Reshaping a minibinder for General stress protein 26

A tryptophan on a helix is the most distinctive residue of this site on General stress protein 26, from Bacteroidota. The rest of the site is made of neighboring helix residues, several strands and their loops.

The target sequence is MEHAEDHLKNLEGPEAKAKLKELVEKAENCFFCSGIKTGLPFSTRPMSEQLVDEDGSIWFLSRKDSGKNAEIAEDPFVQLLFQADKHTGYISIYGIAETIDDQQKIDELWQPMFKVWFEKGKNDPMISLIKVDPTQGYYWDTKHGKAVAFLKIAVSLVTGKAMDDSVEGRLDVS

The starting design, a minibinder of 79 residues, is MLTKEQIEFLRQLGMAYNEKVEEYEEALAKVDPDDKELKEALKERYKRFKESYQQLFLHIAQQMGGDDEDILEYLKSEN

Computed backbone of the complex, before any changes:
């Protein structure tokens, strides 16, 4: 018996990056989970991605004084839970986060609406960037109620090595 | 049949959602009433946020094996 998920395959390398970018760019909002290596309960909060780079990196705006920035400094492993398709698809992305001070990137991401959270505008010294480098992910199609593909994304330190799970689809980016 | 750890995780998701709701409502209250463009942009973003996260929460709870009725009851008690 063939299902819609039979058309989705494990992806690696440039295809995984392209698929991740496609899915995440359609999503606006995620739950951003931090402290996932240091145990339960780990912290989570809603965040909106601002940019997905060509290399698959996912960028967020944050505040320097936020608890999540301190958590990332202590434990950089994060999980992002996105709605990957309009009400029908979801994606989970495991990655490595870092805070970055880059005014050029802030300028690229800035929208006038953000002044409601950053009173001094795009030069507000409290602005922080968070960059998430995805390492692996998978997504579900809620139409079928189960994960339909696993997306595996490799980090630069673990090149080309895939967690092989023929039952679930994965993205591997190396 | 959620475990204690799964219930606590869902509780944290719900609390995080509620904190963001408060943040949006505070931001909306601060908008200059005469800046209609900003007010409408923020209202639309808030609407998309609410719709997106309620569905995402339900999906996550279902992935953990939660019963639909238990999940709905939990959502009512936390909101």
């Amino acid at each position: 018996m063939e299902h819609a998920e039979d058309h989705l395959k494990n992806l690696e390398g440039p295809e995984a990056k392209a698929k991740l970018k496609e899915l995440v760019e359609k999503a606006e909002n995620c739950f951003f989970c931090s402290g996932i290596k240091t145990g339960l309960p780990f912290s989570t909060r809603p965040m909106s991605e601002q940019l997905v780079d060509e290399d698959g990196s996912i960028w967020f705006l944050s505040r320097k004084d936020s608890g999540k920035n301190a958590e990332i400094a202590e434990d950089p492993f994060v999980q992002l839970l996105f709605q990957a398709d309009k009400h029908t698809g979801y994606i989970s992305i495991y990655g490595i986060a870092e805070t970055i001070d880059d005014q050029q990137k802030i300028d690229e991401l800035w929208q006038p609406m953000f002044k409601v959270w950053f009173e001094k505008g795009k030069n507000d010294p409290m602005i922080s960037l968070i960059k998430v480098d995805p390492t692996q992910g998978y997504y579900w199609d809620t139409k079928h109620g189960k994960a339909v593909a696993f997306l595996k994304i490799a980090v630069s330190l673990v090149t080309g090595k895939a967690m092989d799970d023929s039952v679930e689809g994965r993205l591997d980016v190396s | 049949m959620l475990t204690k750890e799964q219930i606590e995780f869902l509780r944290q998701l719900g609390m995080a959602y509620n904190e963001k709701v408060e943040e949006y409502e505070e931001a909306l209250a601060k908008v200059d009433p005469d800046d209609k463009e900003l007010k409408e942009a923020l209202k639309e973003r808030y609407k998309r946020f609410k719709e997106s996260y309620q569905q995402l929460f339900l999906h996550i709870a279902q992935q953990m094996g939660g019963d639909d009725e238990d999940i709905l009851e939990y959502l009512k008690s936390e909101n």

All structures and outcomes here are model predictions, and none comes from an experiment. The binder's first helix runs from target P41 past T44 and P46 to that tryptophan, W117. Its second helix runs back from target M113 toward F31 and L81. Every replacement is made in the binder, and each mutant is compared with the parent, the best design so far.

What does Y to F at position 53, in the second helix, do? The mutant ranks about the same. Phenylalanine keeps the tyrosine's contacts with target N29, C30, F31 and P46 but cannot hydrogen bond to the backbone of C30 and M47. Those bonds seem to add little overall. The parent stays.

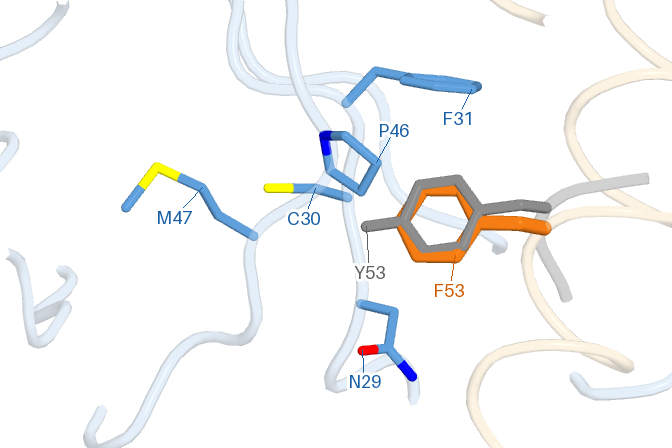
Y to F at position 53 beside target N29, C30, F31, P46 and M47, with the old side chain gray, the new one orange and the target blue. Throughout, dashed lines are the polar contacts of just the one model drawn; the description keeps to bonds found in a majority of the models.

What about A to V at position 16, in the first helix, with R to Y at position 48, in the second? The predicted effect is negative, and the mutant has no reliable placement on the target. In the parent, the alanine lies against target T44 and P46, and the arginine forms a salt bridge with target E28. Crowding or the lost charge could be responsible.

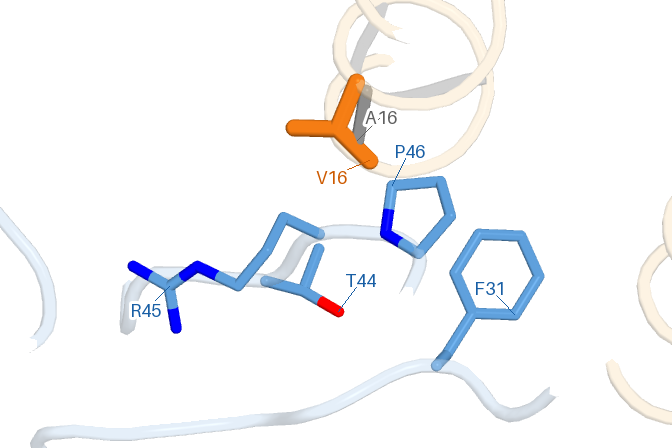
A to V at position 16, laid onto the parent's pose, with target F31, T44, R45 and P46.

How do Q to H at position 12 and A to Q at position 16 fare? This mutant ranks worse, also without a dependable binding position. The parent's Q12 touches target P41, one helical turn from A16. Enlarging the alanine is a shared suspect with the previous mutant, though neither tests it alone.

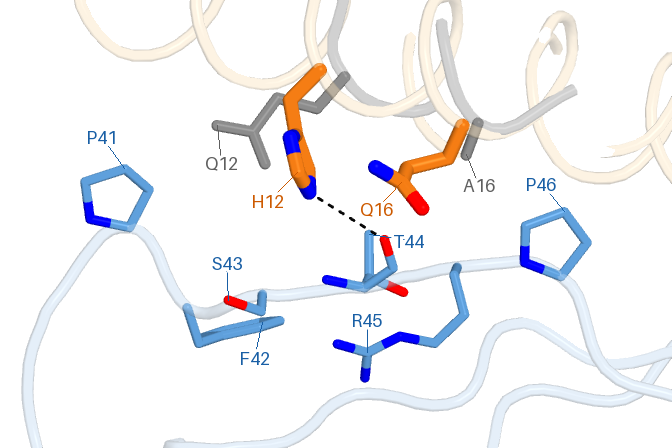
A to Q at position 16 and Q to H at position 12, near target P41 through P46.

What follows from Y to M at position 53 with Q to A at position 63, late in the second helix? The mutant ranks far better and becomes the parent. Methionine touches the same target residues as the ring, without its hydrogen bonds. Position 63 gives up packing and a hydrogen bond with target W140 and rests on Y90. The binder shifts, and its S52 gains a hydrogen bond to target N29. Slimmer side chains may let the helix settle more comfortably, but the credit belongs to the pair.

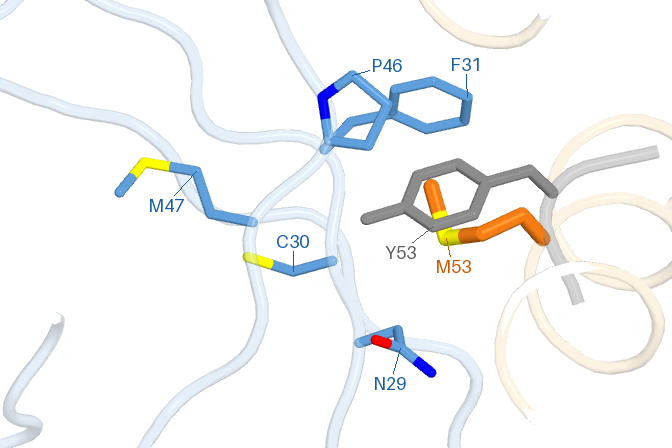
Y to M at position 53, with target N29, C30, F31, P46 and M47.

How does the second helix take L to F at position 42 and F to T at position 49? The predicted effect is strongly negative. Position 42 keeps target V116 and W117 and adds M113, while position 49 keeps N29 but loses P46. The binder moves. Uncovering the nonpolar proline is a plausible cost, as is extra bulk at 42.

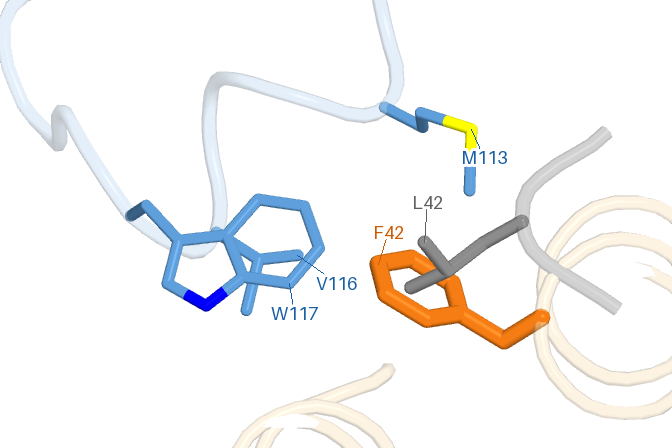
L to F at position 42, with target M113, V116 and W117.

And E to N at position 23, in the first helix, with M to N at position 64, in the second? The ranking hardly moves, so the parent remains. N23 still hydrogen bonds to target W117, although it no longer packs against it. Position 64 has no lasting target contact in either form. Keeping the hydrogen bond may be enough.

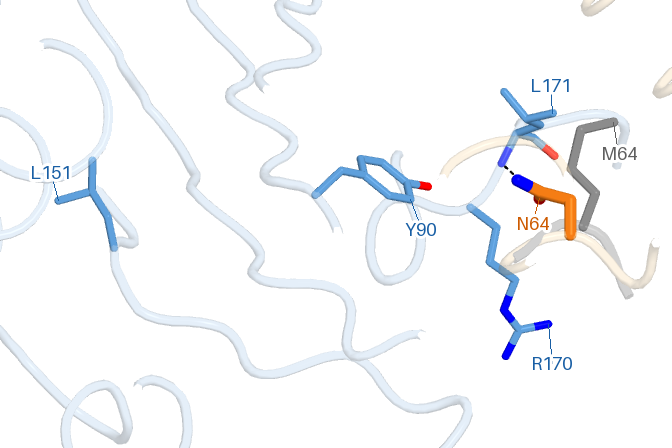
M to N at position 64, with target Y90, L151, R170 and L171.

What comes of Q to S at position 55 and Q to V at position 62, both in the second helix? No real change is predicted, and neither is kept. Q55 only grazes target Q83 and K86, whereas serine hydrogen bonds to Q83 and the backbone of K86. Position 62 trades a faint touch on target T142 for one on L171. The new bonds may merely replace bonds to water.

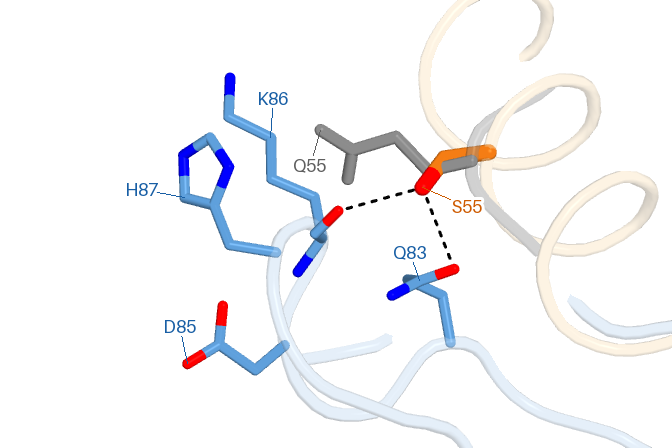
Q to S at position 55, with target Q83, D85, K86 and H87.

What happens with A to F at position 41 and I to F at position 60, in the same helix? The pair is expected to hurt badly. F41 packs against target M113, which alanine only brushes. F60 keeps target L81 but loses F31 and Y90, and the backbone of binder L56 loses its hydrogen bond to target Q83. The added bulk may push the helix out of place.

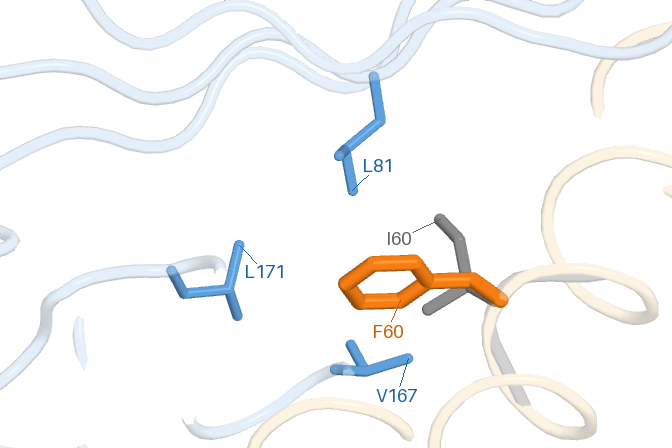
I to F at position 60, the parent laid onto the new pose, with target L81, V167 and L171.

How about K to Y at position 20, in the first helix, and Q to L at position 55? The mutant ranks worse. Tyrosine lies on target P46 as lysine does, and leucine makes fuller contact with target Q83 and K86. However, the backbone bond from binder L56 to Q83 disappears. Nonpolar packing in this polar patch may be a poor exchange for it.

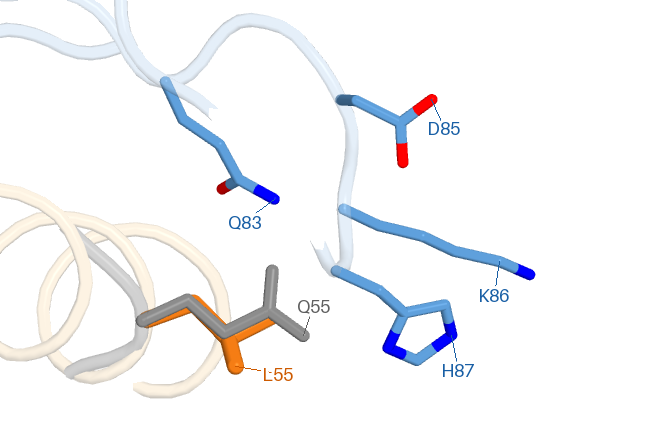
Q to L at position 55, with target Q83, D85, K86 and H87.

Where do L to I at position 38 and Q to R at position 62 lead? The predicted effect is neutral, leaving the parent in place. Early in the second helix, position 38 keeps target M113 and exchanges V116 for P112 and K115. Arginine loses the faint touch on target T142 and finds no stable partner. One hydrophobic arrangement seems to serve about as well as the other.

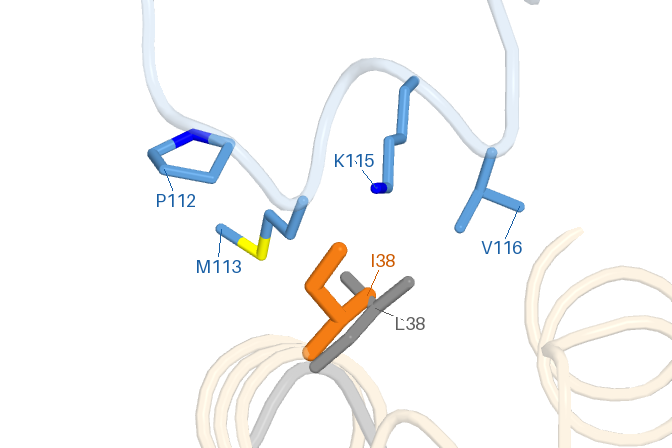
L to I at position 38, the parent laid onto the new pose, with target P112, M113, K115 and V116.

What if A to Q at position 16 comes with L to Q at position 42? This mutant ranks far worse. Q16 keeps target T44 and reaches R45, but Q42 only skims M113 and W117, where leucine sits firmly against V116 and W117. A polar amide probably suits that greasy surface poorly, and position 16 may add to the damage.

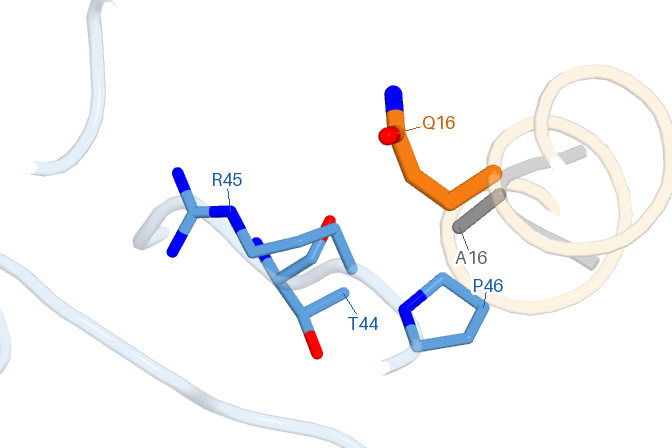
A to Q at position 16, with target T44, R45 and P46.

What is the effect of E to Y at position 23 and I to V at position 60? The combination is expected to hurt. Tyrosine touches target W117 without the hydrogen bond. Valine leaves target F31, L81 and Y90 for F150. As the binder shifts, its A16 loses target T44 and its L56 backbone loses Q83. Either replacement could start this slippage.

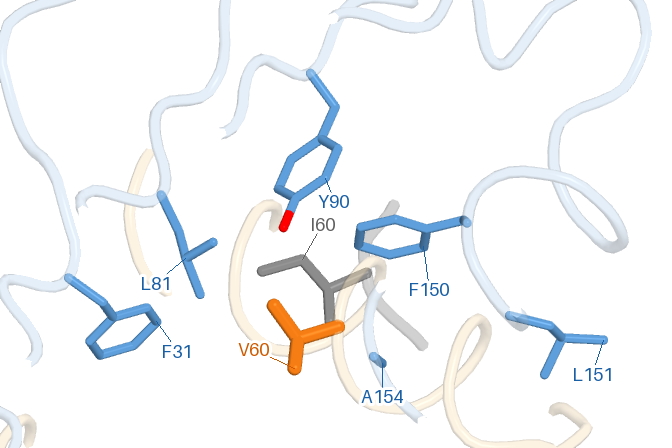
I to V at position 60, with target F31, L81, Y90, F150, L151 and A154.

What does H to S at position 59, in the second helix, do alone? It is expected to help, and the mutant becomes the parent. Like histidine, serine hydrogen bonds to target Q83 and touches G89. With the shift in position, binder Q55 packs against Q83 and binder L56 reaches target C30. The smaller side chain probably allows a closer fit while supplying the same bond.

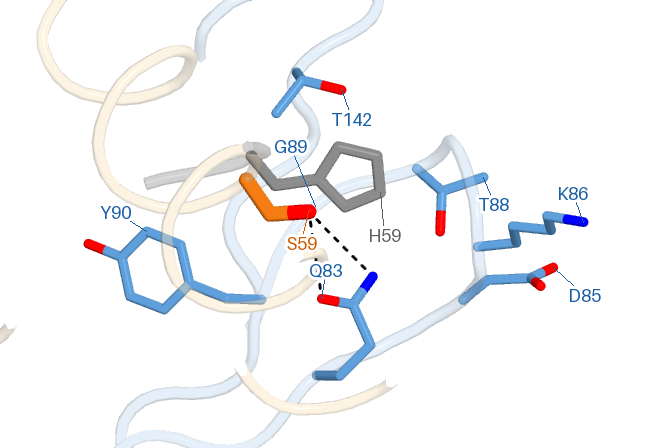
H to S at position 59, with target Q83, D85, K86, T88, G89, Y90 and T142.

And S to P at position 59? The predicted effect is large and negative. Proline loses target Q83 and G89 and meets Y90 instead. Binder I60 comes away from target L81 and Y90, and binder A63 from Y90. Proline has no hydroxyl to offer and no backbone NH, so it probably distorts the helix as well.

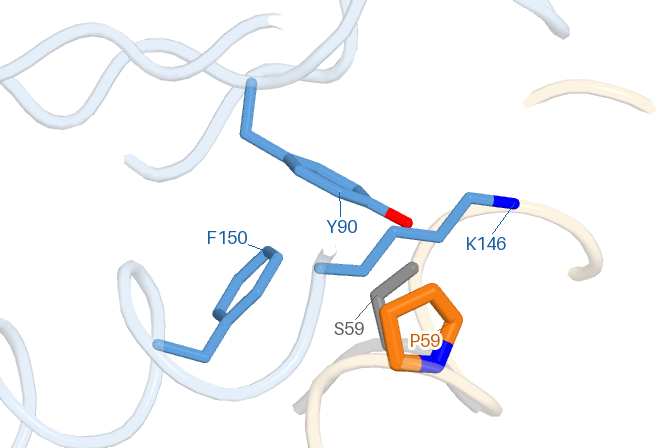
S to P at position 59, the parent laid onto the new pose, with target Y90, K146 and F150.

How does L to T at position 56, also in the second helix, turn out? The mutant ranks worse. Leucine spans target C30, F31, L81, F82, Q83 and Y90, and its backbone hydrogen bonds to Q83. Threonine retains only F31. It is probably too short and polar to fill this largely hydrophobic patch.

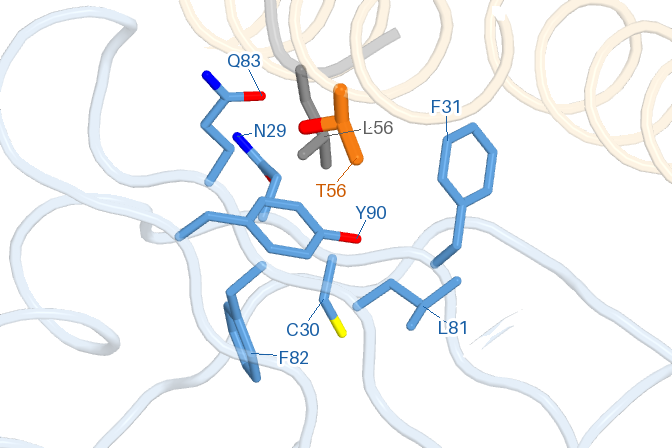
L to T at position 56, with target N29, C30, F31, L81, F82, Q83 and Y90.

What about V to T at position 31, in the loop between the binder's helices? The ranking is essentially unchanged, and valine stays. Both similarly shaped residues only graze target V116, which may explain why added polarity matters so little.

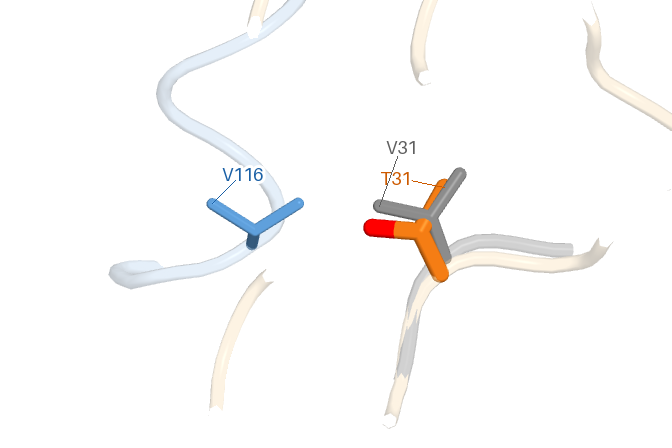
V to T at position 31, the parent laid onto the new pose, with target V116.

What results from Q to I at position 12 and S to E at position 52, in the second helix? The predicted effect is positive, and this is the new parent. Isoleucine turns light contacts with target P41, F42 and T44 into packing on T44. Glutamate keeps serine's hydrogen bond to target N29, lies along A27 to N29, and bonds to the backbone of E28 and N29. Binder R45 also bonds to target S48, though some packing is lost, including binder I60 on target F31. The gains appear to outweigh these losses and the like charge of nearby E28, but neither replacement is tested separately.

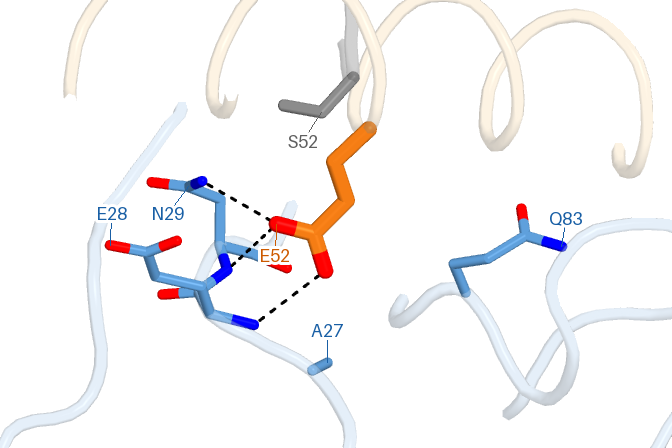
S to E at position 52, with target A27, E28, N29 and Q83.

What do F to L at position 9 and M to A at position 15, in the first helix, change? The mutant ranks level with the parent and is not kept. Position 9 holds target F42 but loses L81, a contact that seems dispensable. Position 15 has no persistent target contact either way.

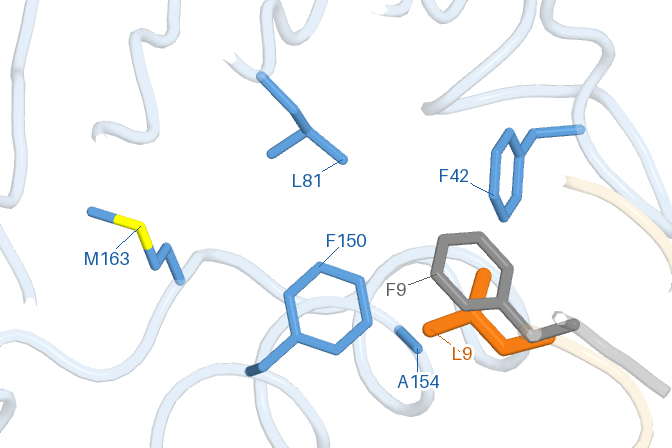
F to L at position 9, with target F42, L81, F150, A154 and M163.

The best design carries Q to I at position 12, S to E at 52, Y to M at 53, H to S at 59 and Q to A at 63. It ranks far better than the start, with a confidently predicted interface.

Its sequence is MLTKEQIEFLRILGMAYNEKVEEYEEALAKVDPDDKELKEALKERYKRFKEEMQQLFLSIAQAMGGDDEDILEYLKSEN

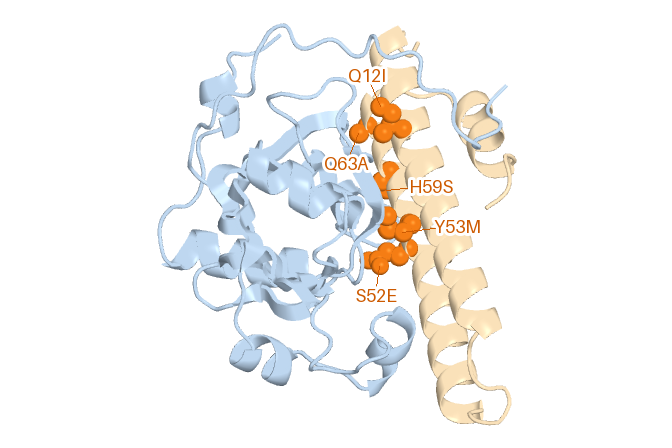
The final complex, with the target pale blue, the binder pale orange and side chains that differ from the start as orange spheres.

The predictions favor well-fitted hydrophobic side chains over the target's strands: binder M53 against target C30, F31 and P46, L56 against F31, L81 and F82, and I60 against L81 and Y90. Binder L13 and F49 extend this cover over target F31 and P46, while L38, L42 and Y24 cover the helix bearing M113, V116 and W117.

Around these patches, the predictions favor polar partners: a small hydrogen-bonding residue at binder position 59 for target Q83, E52 for the N29 loop, R45 and R48 for target E28, and a hydrogen bond from position 23 to W117. Alanine at 16 and 63 and isoleucine at 12 complete the favored set.

The clearest things to avoid are proline at binder position 59 and a short polar residue at 56. Mutants that enlarge A16, replace L42 or I60, or lose the backbone bond from L56 to target Q83 also rank worse, though those changes always come with others. Positions 15, 31, 62 and 64 appear to tolerate the replacements tried.